# Editing a nanobody against a polyketide cyclase family protein

The target is a polyketide cyclase/dehydrase/lipid transport protein from Actinomycetota.

Target sequence: MERLSYIDEHAREVDANRDRAWKAVCRVAGTDPANPSGAMTGFAVESAEEPSRLALHGRHWFSRYQLIFELDEHGPGRTTVRAITRAEFPGPHGKVYRALVIGTGGHVLVVRWMLRKIAAAA

Starting nanobody, numbered sequentially along the chain: QLQLVESGGGLVQAGGSMRLSCAASGFSDDDPFGWHRQAPGKQRELVAKIDGDKTYYDDSVKGRFTISRDNTKNTVYLQMNSLKVEDTAVYYCAAYEELFDDSRIYWGQGTQVTVSS

Here is the predicted structure of the unmutated complex.
Amino acid sequence: MERLSYIDEHAREVDANRDRAWKAVCRVAGTDPANPSGAMTGFAVESAEEPSRLALHGRHWFSRYQLIFELDEHGPGRTTVRAITRAEFPGPHGKVYRALVIGTGGHVLVVRWMLRKIAAAA
Amino acid sequence: QLQLVESGGGLVQAGGSMRLSCAASGFSDDDPFGWHRQAPGKQRELVAKIDGDKTYYDDSVKGRFTISRDNTKNTVYLQMNSLKVEDTAVYYCAAYEELFDDSRIYWGQGTQVTVSS
Repeated sequence: MERLSYIDEHAREVDANRDRAWKAVCRVAGTDPANPSGAMTGFAVESAEEPSRLALHGRHWFSRYQLIFELDEHGPGRTTVRAITRAEFPGPHGKVYRALVIGTGGHVLVVRWMLRKIAAAA
Repeated sequence: QLQLVESGGGLVQAGGSMRLSCAASGFSDDDPFGWHRQAPGKQRELVAKIDGDKTYYDDSVKGRFTISRDNTKNTVYLQMNSLKVEDTAVYYCAAYEELFDDSRIYWGQGTQVTVSS
């Protein structure tokens, strides 16, 4: 189902193997029962394929979106965490909301903040 | 303008060789590049990555595949030798436009590689 359009994708190097990076992703995304800080506001787990892929989805007034973390291990203690954003913004109000969130780069700041937290938690 | 254009895919018999090319414009010589592949029903997986003088290869392709970069042509290559049916997939070029502490990733559209027995 390709209902949500690709927006962009950001990555950060994490100095950990994929299993440790996975635990950090789950902690920051709020899907770790041992450390429940609650899911991020507006996101719920859509699917999880440990230790390689965590897909979150969300819905707000004028948007539906997906945030997907994929983990590429490429050496001992070296993992790239990729954060993939997909979204749709239906209707005229959605177009305005897209301009405010995507057009200003606001979503990029949130995603990069999350990637920084993941790297610190690993 | 940042662009990635892949070429070189097609049909090849097992044991054969093929070279994929990724013409990259607008990227820094220091930006890392990678090749990923996605077989039917599978997740996209990293095959090889080049970052300056450092290279990485997935265990399934070590000794058979070589990633290289020609900065004078702004082109990244994947030389694939001793091809197996298991190598059948859509191959994607990825570029990592480096920002301060993370990267923005750009993908090509993909090129199909089909290895027949």

Every structure and outcome here is computed, with a prediction model's score for the interface standing in for any laboratory measurement.

## 1. S103W

What happens when a small serine in the binder's CDR3 becomes tryptophan, S103W?

Prediction: The design is inferior by the score, and the starting nanobody remains the incumbent.

S103 makes a backbone-to-backbone hydrogen bond with target A11. Tryptophan keeps it and adds packing against target A11, R12, E13 and T80. Elsewhere, however, binder L46 leaves target D72, binder K49 loses its salt bridge to target E13, and binder Y56 loses its hydrogen bond to target E73. The bulky ring may gain its own contacts by displacing the rest of the binder.

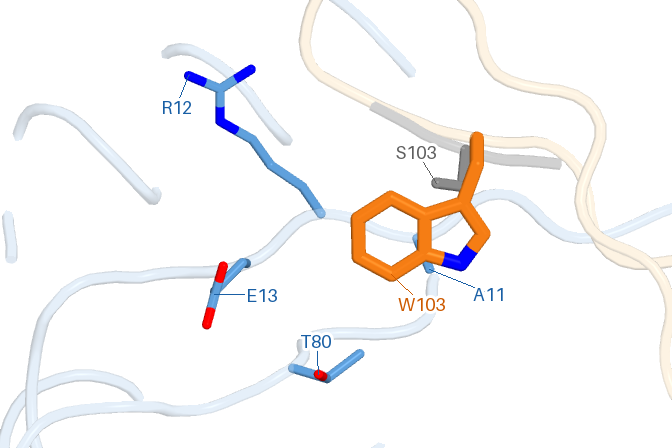
S103W is shown with target A11, R12, E13 and T80, the old side chain in gray, the new in orange and the target's residues in blue. The close-ups each come from a single predicted structure, whose polar contacts are dashed; only those that persist from model to model count as bonds in the text.

## 2. R104W

How does tryptophan fare one position further along CDR3, as R104W?

Prediction: Computed affinity is far lower, so R104 stays.

The arginine lies against target H10, whereas the variant cannot be placed reliably on the target. The edit exchanges a flexible, charged chain for a rigid ring, but without a trustworthy structure we cannot tell which difference matters.

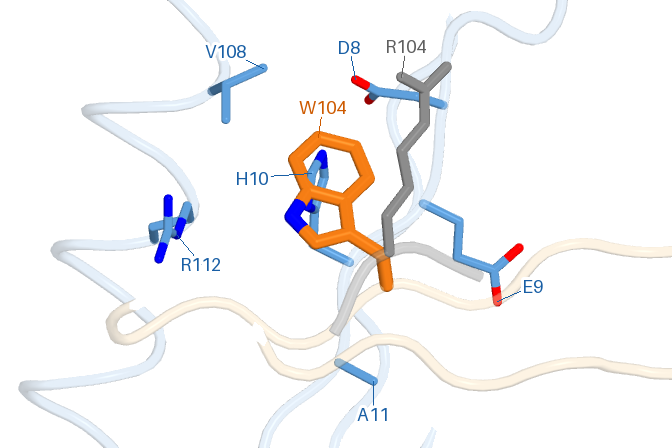
R104W is laid onto the incumbent's pose, with target D8, E9, H10, A11, V108 and R112.

## 3. I105L

Does moving a single methyl group in CDR3, through I105L, make a difference?

Prediction: This design is superior by the score and becomes the incumbent.

Both residues pair their backbone with that of target E9 and rest against target E9, A11 and R82, all in strands. The unchanged contacts do not explain the gain, though leucine's shape may fit this patch more comfortably.

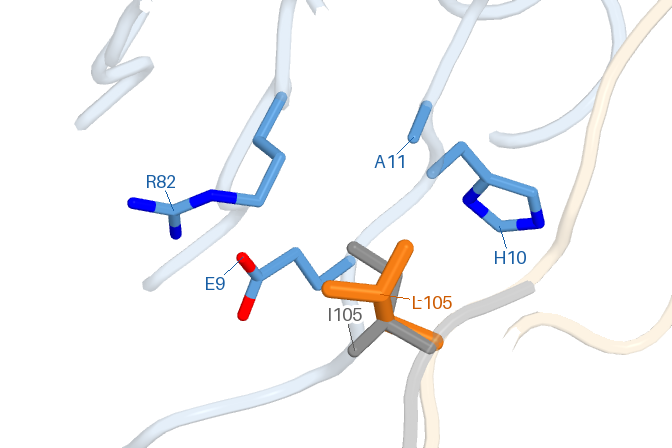
I105L is shown beside target E9, H10, A11 and R82.

## 4. D102S and L105S

Suppose two CDR3 residues become serine together, D102S and L105S. What follows?

Prediction: Modelled affinity is much lower, and neither edit is kept.

In the incumbent, D102 touches target R12 and forms a salt bridge with target R112, while L105 covers the patch around target A11. The variant has no dependable binding geometry. Losing the charge, the hydrophobic cover or both could be responsible.

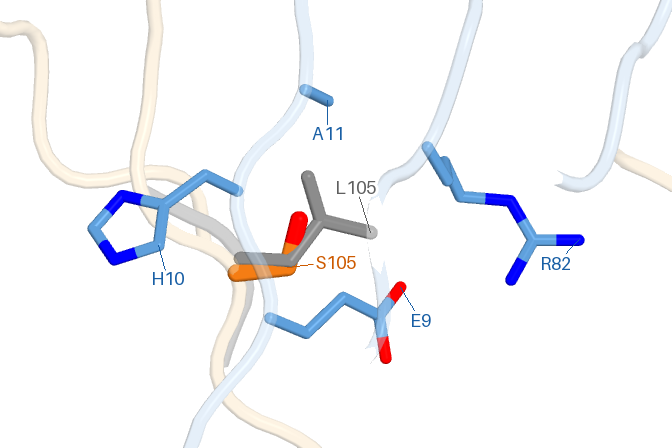
L105S, one of the two edits, appears with target E9, H10, A11 and R82.

## 5. L105Y

What would you expect from an aromatic side chain there, L105Y?

Prediction: The design is far inferior by the score, so leucine remains.

Leucine fits against target E9, A11 and R82, but with tyrosine the model finds no convincing complex. A long, flat ring ending in a hydroxyl probably suits this spot less well than a compact aliphatic group.

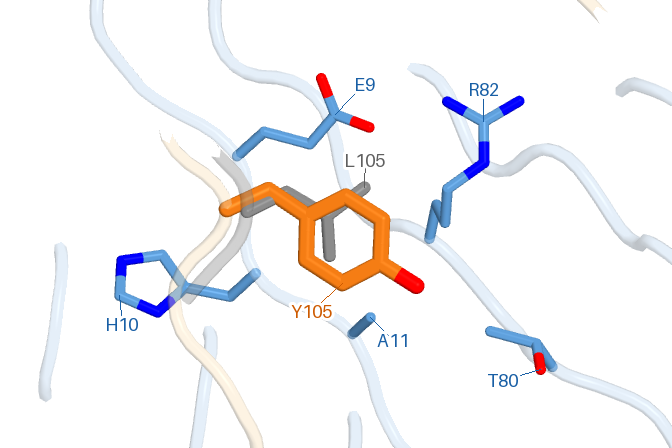
L105Y is drawn with target E9, H10, A11, T80 and R82.

## 6. S103N

How does CDR3 respond to a somewhat larger polar residue, S103N?

Prediction: Expected affinity is about the same, and the incumbent stands.

Asparagine preserves the backbone hydrogen bond to target A11 and adds no contact of its own. Nearby, binder F100 now touches target R112, while binder D102 stops packing against it and gains a salt bridge to target R12. These shifts appear to balance out.

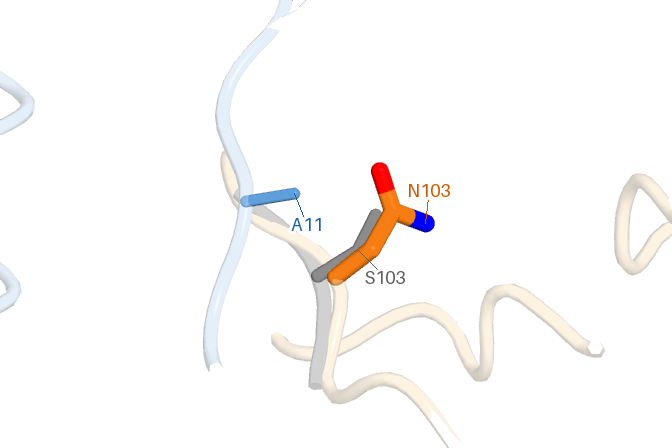
S103N is shown next to target A11.

## 7. Y56W

In CDR2, what comes of exchanging one aromatic residue for another, Y56W?

Prediction: The two designs are about level by the score, so Y56 stays.

Tyrosine hydrogen-bonds to the backbone of target E73 and leans on target H74. Tryptophan gives up the bond but keeps the packing, which suggests that the hydroxyl is dispensable when a large ring remains.

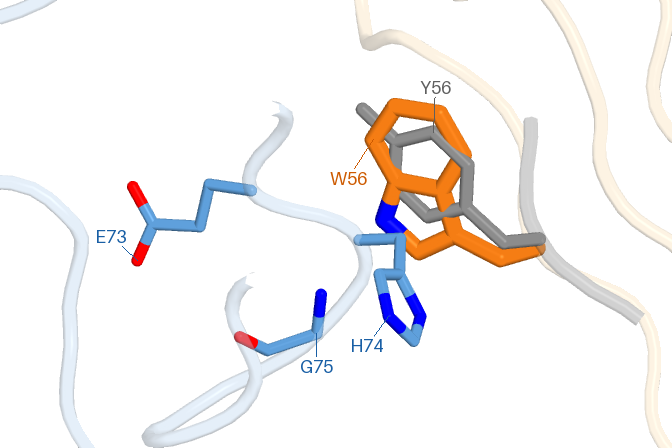
Y56W appears with target E73, H74 and G75.

## 8. S103A

What if the CDR3 serine has its hydroxyl removed, S103A?

Prediction: Computed affinity is essentially unchanged, and the edit is not carried forward.

Alanine makes the same main-chain bond to target A11, which requires no hydroxyl. Binder D102 trades packing against target R12 for a salt bridge with it. Position 103 seems to contribute chiefly through its backbone.

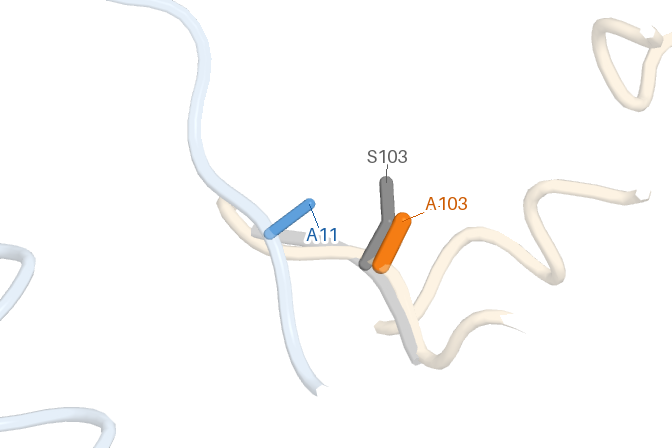
S103A is drawn beside target A11.

## 9. K49L

How does the design fare when a CDR2 lysine turns hydrophobic, K49L?

Prediction: It is far inferior by the score, and the incumbent keeps K49.

Lysine forms a salt bridge with target E13 and a hydrogen bond with target T80. Leucine's side chain can make neither, and the variant's placement becomes uncertain. The charged amine likely helps anchor CDR2 to the target's strands.

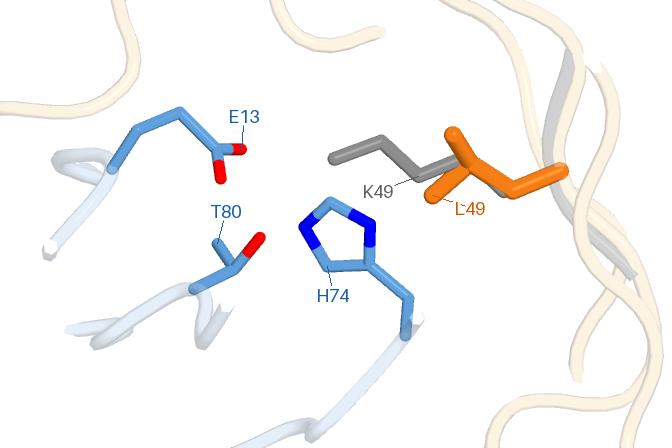
K49L is laid onto the incumbent's pose, with target E13, H74 and T80.

## 10. F100G

What happens when a CDR3 phenylalanine becomes glycine, F100G?

Prediction: Modelled affinity is higher, and F100G joins I105L in the incumbent.

Neither residue touches the target consistently, so direct contacts do not account for the result. Glycine permits backbone angles that other residues resist and may let the loop settle more easily. Removing an awkward ring is another possible explanation.

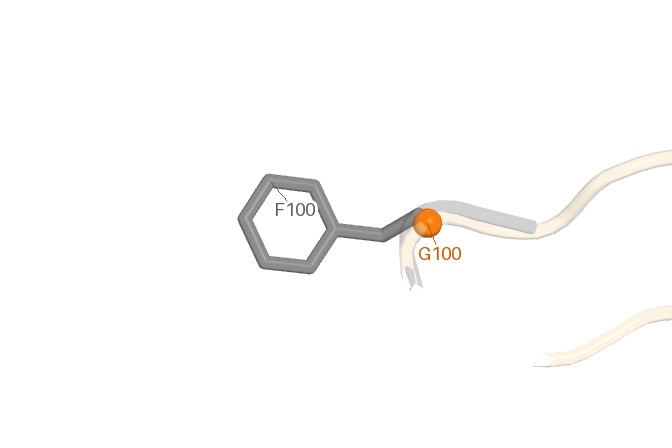
F100G is shown alone, with no target residue near enough to draw.

## 11. S103T and L105H

Where does the CDR3 pair S103T and L105H leave the design?

Prediction: By the score it is far inferior, and both edits are set aside.

The backbone bonds to target A11 and E9 survive, and histidine touches the same residues as leucine. Binder D101 gains packing against target R12, but binder K49 loses its links to target E13 and T80, and binder L46 parts from target D72. Given L105Y, the polar ring is a plausible cause, although the pair cannot separate its effect from threonine's.

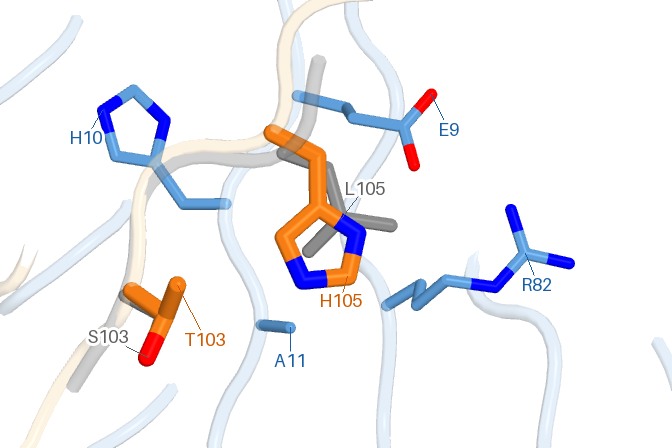
L105H and S103T appear with target E9, H10, A11 and R82.

## 12. Y56N

What does a small amide do in place of the CDR2 tyrosine, Y56N?

Prediction: Expected affinity is lower, so tyrosine is retained.

In this incumbent, Y56 bonds to the backbone of target E73 and lies against target H74 and G75. Asparagine only grazes H74. Binder K49 also loses its hydrogen bond to target T80, and relief of a like-charge encounter between binder K54 and target R78 evidently does not compensate. Together with Y56W, this points to aromatic packing as the useful feature.

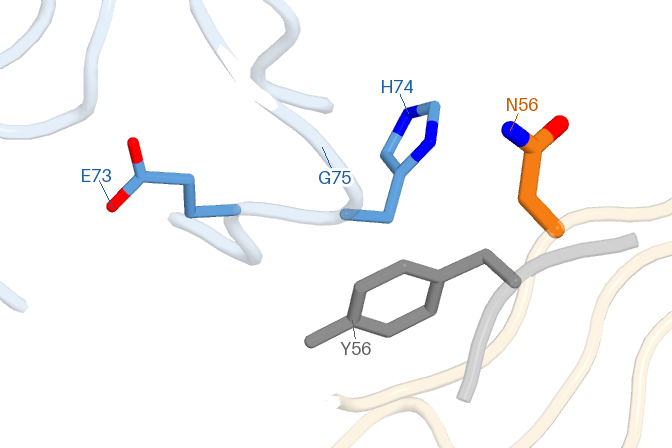
Y56N is shown with target E73, H74 and G75.

## 13. S103Y

How would you rank tyrosine in place of the CDR3 serine, S103Y?

Prediction: It roughly ties with the incumbent by the score, and serine stays.

Tyrosine keeps the backbone bond to target A11 and gains no other contact. Size alone therefore does not explain S103W. Perhaps tyrosine can point clear of the target where tryptophan presses into it, though the two are tested in different incumbents.

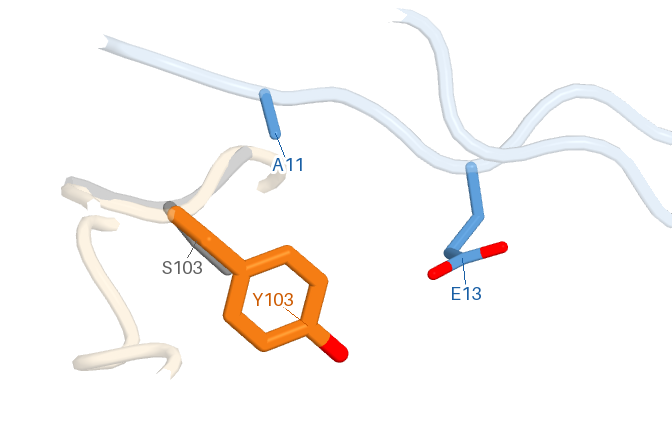
S103Y is drawn with target A11 and E13.

## 14. D101Y

What results from replacing a CDR3 acid with an aromatic residue, D101Y?

Prediction: Computed affinity holds about steady, leaving the incumbent in place.

In this incumbent, D101 only brushes target R12, although in the starting complex it forms salt bridges with target R12, R112 and R116. Tyrosine packs against R12 with no net benefit. The negative charge does not appear essential in this setting.

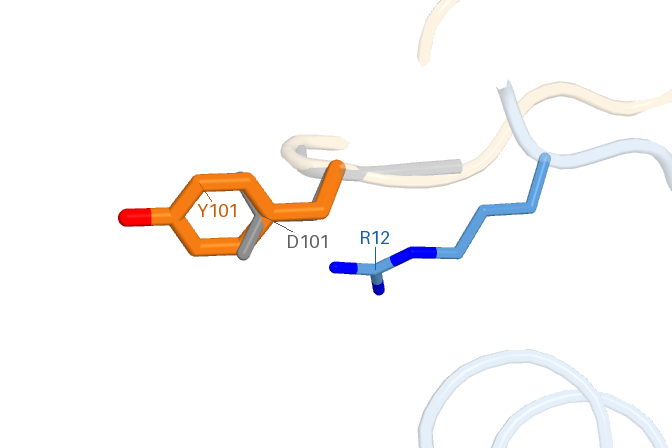
D101Y appears beside target R12.

## 15. L105K

What about a positively charged side chain in CDR3, L105K?

Prediction: Modelled affinity is far lower, and the edit is dropped.

Leucine's contacts with target E9, A11 and R82 give way to a complex the model cannot settle on. Lysine could in principle pair with E9, but it would also bring a charge near R82 and over the nonpolar A11, which may be the greater cost.

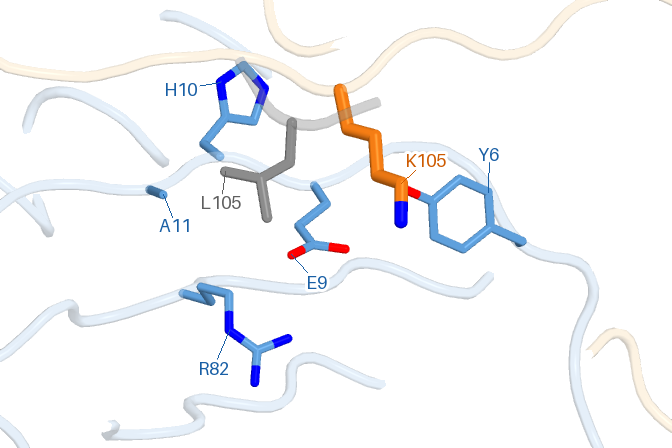
L105K is shown with target Y6, E9, H10, A11 and R82.

## 16. D102M and L105V

How do methionine and valine fare together in CDR3, as D102M and L105V?

Prediction: The design is superior by the score, and both edits enter the incumbent.

Methionine gives up aspartate's salt bridge to target R112 and its contact with target R12, lying instead against target H10 and R112. Valine keeps leucine's contacts and adds target H10. Binder Y96 now meets target A11, and binder D101 gains packing and a salt bridge with target R12, while binder L99 stops packing against target R112. The loop may sit more snugly, but neither edit can be credited alone.

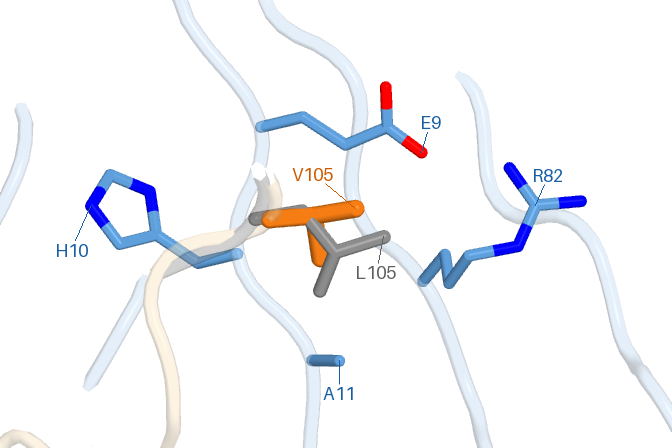
L105V, one of the two edits, is drawn with target E9, H10, A11 and R82.

## What does this target want from a binder?

The best design carries F100G, D102M and I105V relative to the start. Its predicted affinity is far higher, and its interface is modelled with confidence.

Final sequence: QLQLVESGGGLVQAGGSMRLSCAASGFSDDDPFGWHRQAPGKQRELVAKIDGDKTYYDDSVKGRFTISRDNTKNTVYLQMNSLKVEDTAVYYCAAYEELGDMSRVYWGQGTQVTVSS

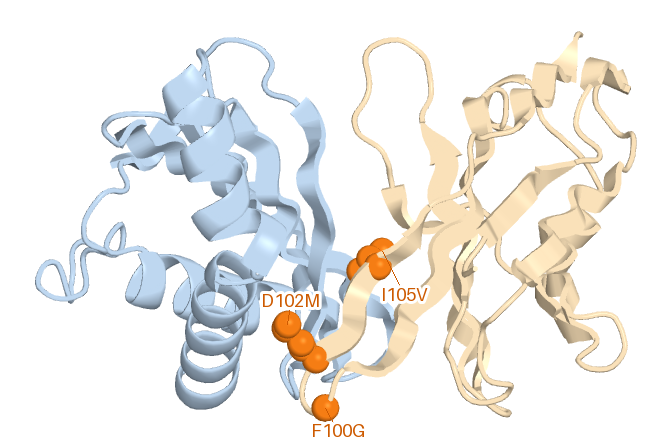
The final complex is shown with the target in pale blue, the binder in pale orange and the side chains that differ from the start as orange spheres.

The predictions favor a CDR3 that runs along a target strand, with binder positions 103 and 105 bonding backbone to backbone with target A11 and E9. Position 105 does best with a compact aliphatic residue: leucine, or valine alongside M102. Position 103 accepts serine, alanine, asparagine or tyrosine. Glycine is preferred to phenylalanine at 100, and R104 is worth keeping against target H10. Binder D101 reaches target R12, R112 and R116 in the final model, although an earlier incumbent tolerates tyrosine there.

In CDR2, the predictions favor lysine at 49, facing target E13 and T80, and an aromatic ring at 56 against target H74. Framework Q43, L46 and W107 also meet the target, but no edit tests them.

The computed results argue against tryptophan at binder position 103 or 104, leucine at 49, asparagine at 56, and tyrosine or lysine at 105. Serine and histidine at 105 also look unfavorable, though each appears only with a second edit.